# Designing an antibody Fv against a bacterial cytoplasmic protein

The target, a bacterial cytoplasmic protein: MKNVVLFAFRGDSMCFIHVLLYGIELSESGINIRVVLEGESTKLIPELYNENSPLYNLAQKAIKLNLFEGVCKACSTMMGTIEEAKKRNLNILSDMSGHAGMARFINNGFEVITF

The starting Fv (heavy-chain residues marked H:, light-chain L:, target unprefixed, each chain numbered sequentially): VH: QVQLVQSGAEVKKPGSSVKVSCKASGGTIRALFVSWVRQAPGQGLEWMGWIFRKYDLLNYAQKFQGRVIITADESSNTAYMELNSLKSEDTAVYYCAKIYHSFFRGPSHSSHLYIDIWGQGTMVTVSS VL: DIVLTQTPLSLPVSLGDQASISCRSSQSLLLDNGDNSLHWYLQKPGQSPKLLIYKASNRYSGVPDRFSGSGSGTDFTLKISRVEAEDLGVYFCSQIMFLTPVTFGAGTKLELK

This is the structural model for those sequences.
């Protein structure tokens, strides 16, 4: 089984839609796929749960497919979204100096793709 | 070349509903990013919401949330906009419109959106 | 919501005049890639709107070169170098930033003096 993790750094919502699309595509192709929210993408956390958001339907599909590994603690704190992440029971990742690290994925055979 | 042809004019009473159709040709409705926009007489344009079935994009303007239903029927290649609990201020021309998008063009992540094709419009008159 | 303010709301002209229409946005429309999400439409009487300019400065297919768009960020301008009779109607600016509602300017009516 192939293992892929997508690290989303950019906060541009029209760029982020690709993270969701590829996450869903790879999952439906039988790949073990995970998505990590890093950097400015952590500002989008409320949009994933906002039914008035254009991202909502894709985000909820990704949630139902269990794609979100977690979100960066330091970045979501900086973007003001840490409390929304906790409320939604997203994993808060801080294994790299308060940020979401890549090493545990690489060590477990994941291919890392950044956005 | 994509074309959008809408259903004919309707006269409705307050409290009723209207369902405007938008039939696509030159493309499949599933693969079209379709927006609904209305224009009250002598007034500007007001966005109501959009649908893109291929990618599960569905979004309503907050003003219409709970009153508007936007759907797409692949078998008839037709999008629909239904507006419930009609009031006289809902009297307007209702347009369906195609949004150009670049979501899937190459690795640049350069996405831009604009309406490039409009339907001919459907006049809906709400009067007692 | 992003407010688009058009000036003037009415623009009387003689045929052959140069015309200039302003659209100001309450928020920047500049995307990360350097494009501006500001578009111009013409609505002739009894017709649906038609696209003239997309991404601030790009003429849509079939639009005469007497139409030009300029501006960036919050301030945008549509110019018509020599107004012709078929140019009369109402001009709208519009933006689509995706996470916020689509909005339109109130319109500028280009009409004969």
């Amino acid at each position: 089984m192939k293992n892929v993790v997508l690290f989303a750094f950019r906060g541009d919502s029209m760029c982020f839609i690709h993270v969701l699309l590829y996450g869903i595509e790879l999952s439906e192709s039988g790949i073990n796929i995970r998505v990590v929210l890093e950097g400015e993408s952590t500002k989008l956390i409320p949009e994933l749960y906002n039914e008035n958001s254009p991202l909502y339907n894709l985000a909820q599909k990704a949630i139902k497919l269990n794609l979100f590994e977690g979100v960066c603690k330091a970045c979501s704190t900086m973007m003001g979204t840490i409390e929304e992440a906790k409320k939604r029971n997203l994993n808060i990742l801080s294994d790299m100096s308060g940020h979401a690290g890549m090493a545990r994925f690489i060590n477990n055979g994941f291919e890392v793709i950044t956005f | 070349q994509v074309q959008l042809v809408q259903s004919g004019a309707e006269v409705k009473k307050p409290g009723s509903s209207v369902k405007v159709s938008c039939k696509a040709s030159g493309g499949t409705i599933r693969a079209l990013f379709v927006s609904w926009v209305r224009q009250a007489p002598g007034q500007g344009l007001e966005w109501m919401g959009w649908i893109f079935r291929k990618y599960d994009l569905l979004n309503y303007a907050q003003k219409f949330q709970g009153r508007v239903i936007i759907t797409a029927d692949e078998s008839s290649n037709t999008a629909y906009m239904e507006l419930n609990s009609l009031k006289s201020e809902d009297t307007a021309v209702y347009y369906c419109a195609k949004i150009y998008h670049s979501f899937f063009r190459g690795p640049s992540h350069s996405s831009h959106l604009y309406i490039d094709i409009w339907g001919q419009g459907t006049m809906v008159t709400v009067s007692s | 919501d992003i407010v688009l303010t058009q000036t003037p709301l009415s623009l009387p002209v003689s045929l052959g005049d140069q015309a200039s229409i302003s659209c100001r946005s309450s928020q920047s429309l500049l995307l990360d890639n350097g494009d501006n999400s500001l578009h111009w439409y013409l609505q002739k009487p009894g017709q649906s709107p038609k696209l003239l300019i997309y991404k601030a400065s790009n003429r849509y297919s079939g639009v005469p070169d007497r139409f030009s768009g300029s501006g960036s960020g919050t301030d945008f301008t549509l110019k018509i170098s020599r107004v012709e009779a078929e140019d009369l109607g109402v001009y709208f600016c519009s933006q689509i930033m995706f996470l916020t509602p689509v909005t339109f300017g109130a319109g500028t009516k280009l009409e004969l003096k």

All structures and binding effects here are computed predictions that experiments would have to confirm.

## CDR-H2 and its neighboring loops

Q: What does H:Asn59Tyr + L:Asp32Ser do to the starting design?

A: The modelled interface improves. In CDR-H2, H:Tyr59 gives up asparagine's hydrogen bond to the Asn52 backbone but packs against both Asn52 and Pro54. In CDR-L1, serine removes a negative charge near the target's Asp12, plausibly easing repulsion. Either edit could be responsible, and the pair becomes the parent for the next trial.

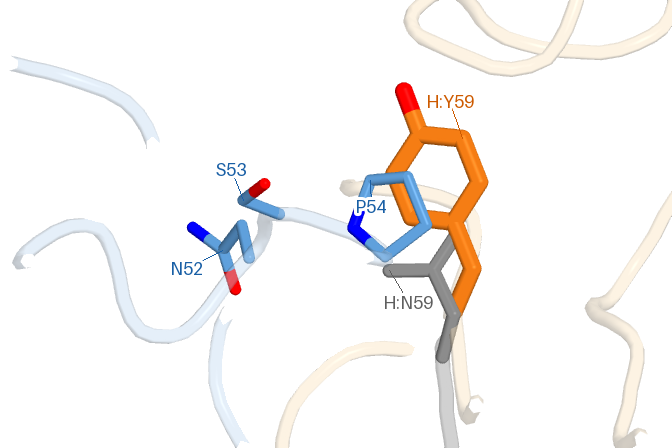
H:Asn59Tyr beside Asn52, Ser53 and Pro54, with the old side chain gray, the new one orange and target residues blue. Each close-up shows one of several predicted models, with close polar atoms joined by dashes; a bond that most other predictions lack is treated as absent in the text.

Q: How does H:Phe103Leu + H:His112Thr fare?

A: It comes out ahead in the prediction. In CDR-H3, H:Leu103 keeps phenylalanine's Met14 contact and backbone hydrogen bond to His18, and adds packing against His18, suggesting that leucine fits better. H:112 has no stable contact either way, while H:Ser108 and H:Ser110 gain hydrogen bonds to Arg10 and Asp12 respectively. Both edits stay.

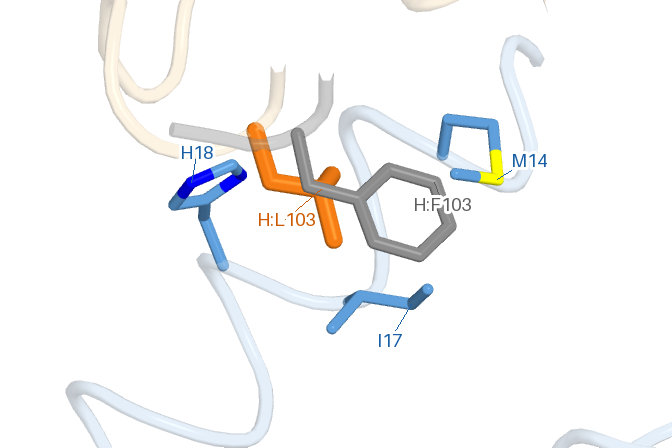
H:Phe103Leu with target Met14, Ile17 and His18.

Q: What follows from H:Leu103His + L:Phe98Met?

A: The predicted effect is strongly negative, and the variant cannot be placed reliably on the target. In the parent, both residues cover Met14, and L:Phe98 in CDR-L3 also touches Ser13, Ile17, Pro54 and Leu55. Polar histidine and flexible methionine may cover this largely hydrophobic patch poorly. The parent stands.

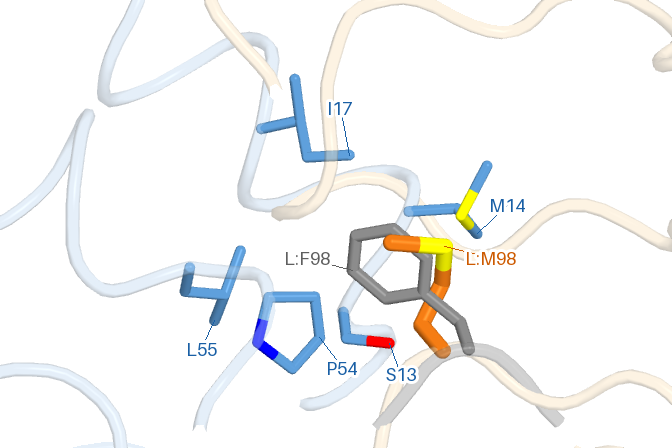
L:Phe98Met laid onto the parent's pose, near Ser13, Met14, Ile17, Pro54 and Leu55.

Q: Where does H:Tyr59Trp + H:Leu103Ala land?

A: It falls behind in the prediction and is dropped. Tryptophan adds Ser53 packing and a hydrogen bond to the Asn52 backbone, but H:Trp50 loses Pro54 and H:Leu57 loses Leu58. H:Ala103, probably too short, holds neither Met14 nor His18.

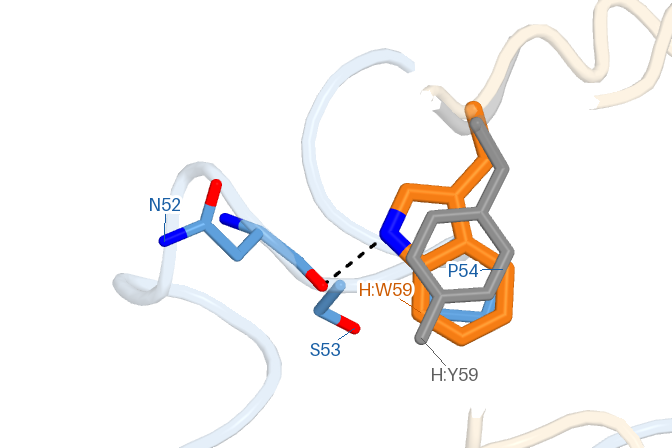
H:Tyr59Trp with target Asn52, Ser53 and Pro54.

Q: And H:Asp56Tyr + H:Tyr59Leu?

A: The modelled interface deteriorates, so neither edit is kept. H:Tyr56 packs against Leu58, which aspartate only grazes, and H:Leu59 retains Asn52 and Pro54. However, H:Trp50 loses Pro54 and H:Pro107 loses His18 and Tyr22, so the cost may lie elsewhere in the interface.

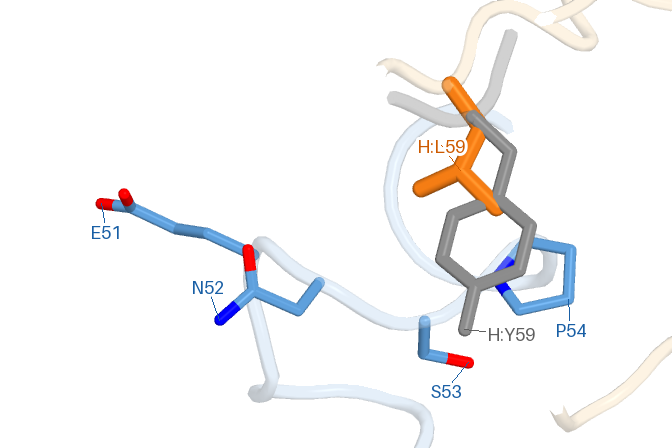
H:Tyr59Leu with target Glu51, Asn52, Ser53 and Pro54.

## CDR-H3, CDR-L3 and the surrounding positions

Q: What is the effect of H:Ser108Ile + H:Leu113Glu?

A: It comes out far behind in the prediction, without a dependable binding pose. In the parent, H:Ser108 makes a backbone hydrogen bond with Arg10 and H:Leu113 rests on Met14. Glutamate would put a charge against that nonpolar side chain, and isoleucine might crowd the loop. Both are discarded.

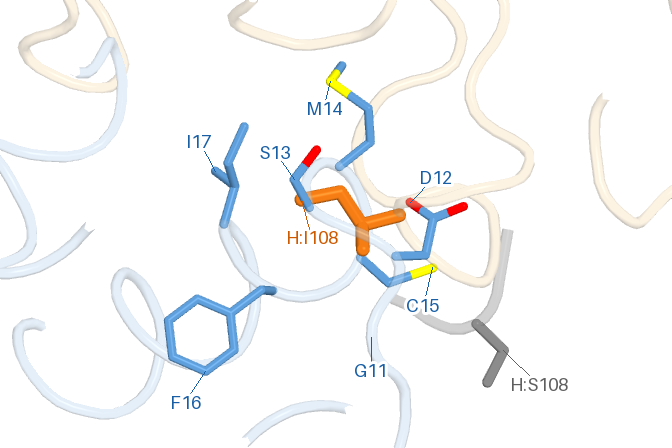
H:Ser108Ile laid onto the parent's pose, beside the target stretch from Gly11 to Ile17.

Q: What happens with H:Asp56Asn + L:Phe98Lys?

A: The modelled interface deteriorates sharply, leaving the pose uncertain and the parent unchanged. H:Asp56 only brushes Asn57 and Leu58, whereas L:Phe98 sits among Met14, Ile17, Pro54 and Leu55. Burying lysine's charge there is the likelier problem, though this trial does not isolate it.

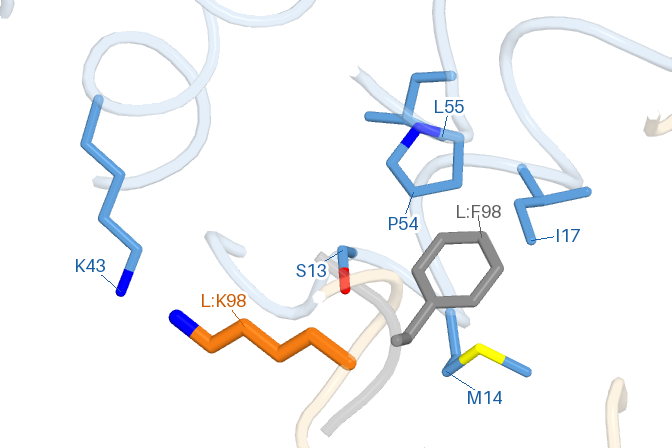
L:Phe98Lys laid onto the parent's pose, near Ser13, Met14, Ile17, Lys43, Pro54 and Leu55.

Q: How does H:Tyr59Asn + L:Met97Gln compare with the parent?

A: The predicted effect is negative, and the pair is set aside. H:Asn59 keeps Pro54 but loses Asn52, without regaining its original hydrogen bond. H:Trp50 and H:Leu57 also lose their packing on Pro54 and Leu58, so tyrosine may help seat CDR-H2. L:97 makes no lasting contact in either form.

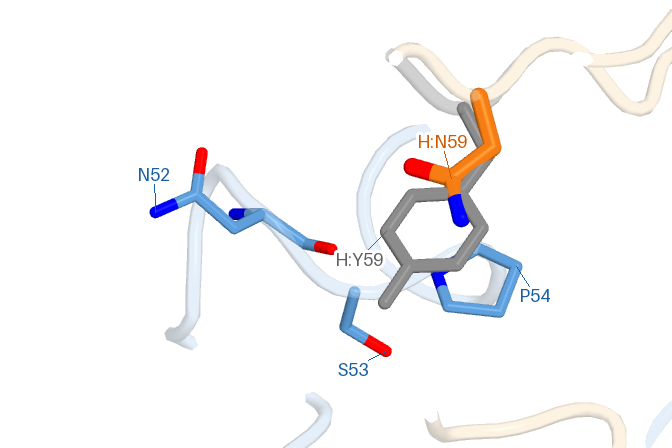
H:Tyr59Asn with target Asn52, Ser53 and Pro54.

Q: What about H:Arg53Gln + H:Ile115Met?

A: This pair comes out ahead in the prediction and is carried forward. Neither H:53 in CDR-H2 nor H:115 in CDR-H3 touches the target consistently, before or after, so contacts do not explain the gain.

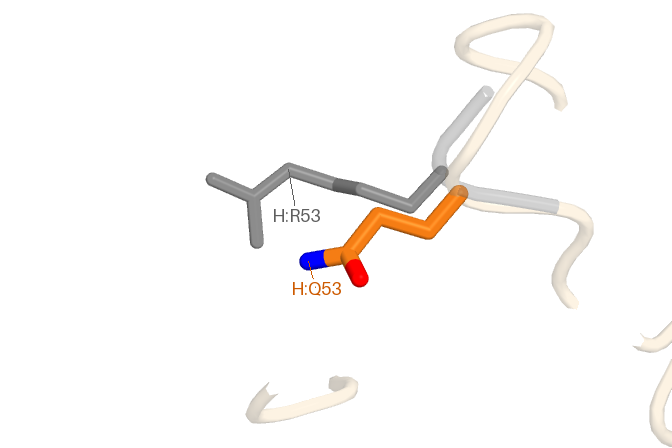
H:Arg53Gln, with no target residue close enough to draw.

Q: What does H:Ser111Asn + L:Ile96Leu bring?

A: The modelled interface deteriorates, and the parent is retained. H:Asn111 packs against Met14, which serine scarcely reaches, while L:96 remains without steady contact. A hydrogen bond from L:Ser32 to Asp12 disappears, perhaps outweighing the added packing.

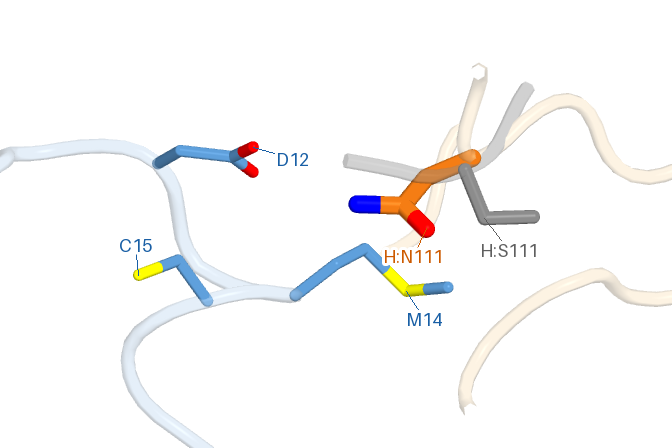
H:Ser111Asn with target Asp12, Met14 and Cys15.

## The heavy-chain loops

Q: How does H:Leu58Ile + H:His109Arg turn out?

A: The predicted effect is positive, making this the new parent. Where histidine only skims Cys15, H:Arg109 packs against Cys15 and His18 and forms a backbone-to-backbone hydrogen bond with Cys15. Arginine's reach may matter more than its charge, as no salt bridge appears. H:58 stays in glancing contact with Ser53, Pro54 and Asn57, though its share of the gain is unknown.

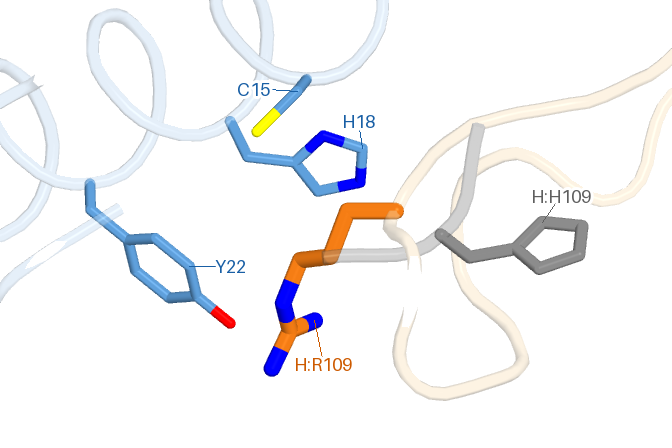
H:His109Arg with target Cys15, His18 and Tyr22.

Q: What comes of H:Tyr59Asn + H:Ser111Asn?

A: It lands far behind in the prediction and is rejected. H:Asn59 loses Asn52, and H:Asn111 merely brushes Asp12 and Met14. Hydrogen bonds from framework H:Gln65 to Asn52 and from H:Arg109 to Cys15 vanish, as does H:Phe104's packing on His18. Both heavy-chain loops appear to loosen.

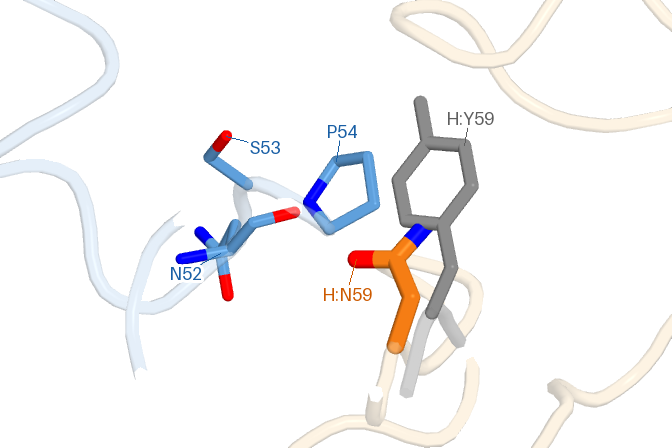
H:Tyr59Asn beside target Asn52, Ser53 and Pro54.

Q: What changes with H:Ser108Val + H:Ser110Arg?

A: The modelled interface deteriorates, so both serines remain. H:Arg110 trades serine's hydrogen bond to Asp12 for packing on Asp12 and Met14, forming no salt bridge despite the opposite charges. A short donor may suit this spot better. H:108 has no stable contact in either design.

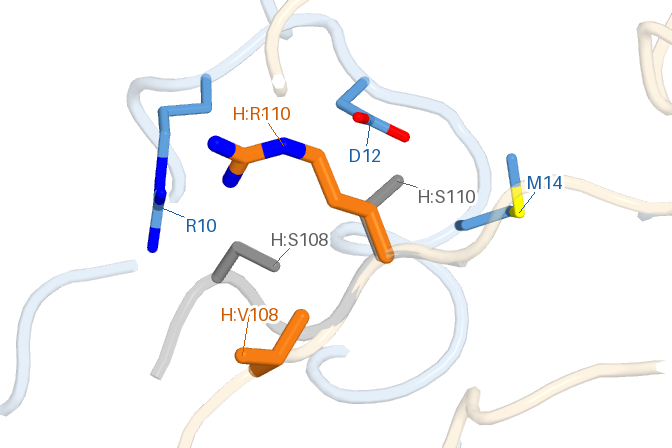
H:Ser110Arg and H:Ser108Val with target Arg10, Asp12 and Met14.

Q: How does H:Tyr55His + H:Tyr59Asn perform?

A: The predicted effect is negative, and the parent holds. H:His55 preserves tyrosine's contact with Leu21, and H:Leu57 gains Ile17. Yet H:Asn59 and H:Gln65 both lose Asn52, and H:Trp50 loses Pro54. The recurring pattern points to H:Tyr59, although it is never changed alone.

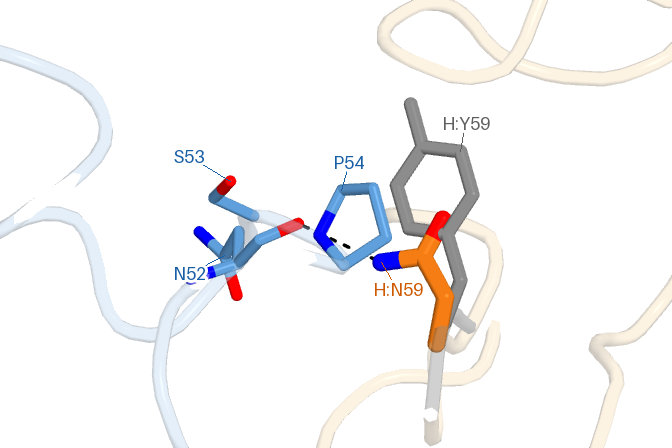
H:Tyr59Asn next to target Asn52, Ser53 and Pro54.

## What this target wants from a binder

The best design is the one produced by H:Leu58Ile + H:His109Arg, which also carries H:Arg53Gln, H:Asn59Tyr, H:Phe103Leu, H:His112Thr, H:Ile115Met and L:Asp32Ser. It comes out far ahead of the start in the prediction, with a confidently modelled interface.

Its sequence: VH: QVQLVQSGAEVKKPGSSVKVSCKASGGTIRALFVSWVRQAPGQGLEWMGWIFQKYDLIYYAQKFQGRVIITADESSNTAYMELNSLKSEDTAVYYCAKIYHSLFRGPSRSSTLYMDIWGQGTMVTVSS VL: DIVLTQTPLSLPVSLGDQASISCRSSQSLLLSNGDNSLHWYLQKPGQSPKLLIYKASNRYSGVPDRFSGSGSGTDFTLKISRVEAEDLGVYFCSQIMFLTPVTFGAGTKLELK

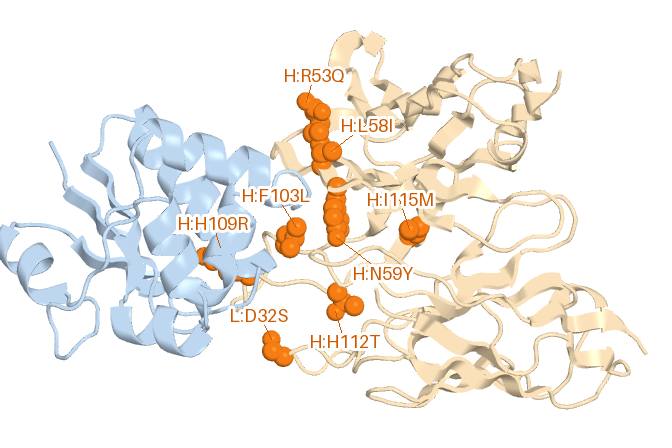
The final complex, with the target pale blue, the binder pale orange and side chains that differ from the start as orange spheres.

The predictions favor hydrophobic cover for Met14 and its surroundings: leucines at H:103 and H:113, an aromatic ring at L:98, and L:Leu99 against Pro54 and Leu55. They favor tyrosine at H:59, spanning Asn52 and Pro54 alongside H:Trp50, while H:Tyr55 and H:Phe104 cover Leu21. Around Cys15 and His18 they prefer the long H:Arg109, and near Asp12, small neutral hydrogen-bond donors at H:110 and L:32.

Because the edits come in pairs, these preferences are inferences. The modelled results argue against charge on the hydrophobic patch, an acid beside Asp12, alanine or histidine at H:103, replacing H:Tyr59, and gaining one contact at the expense of established ones.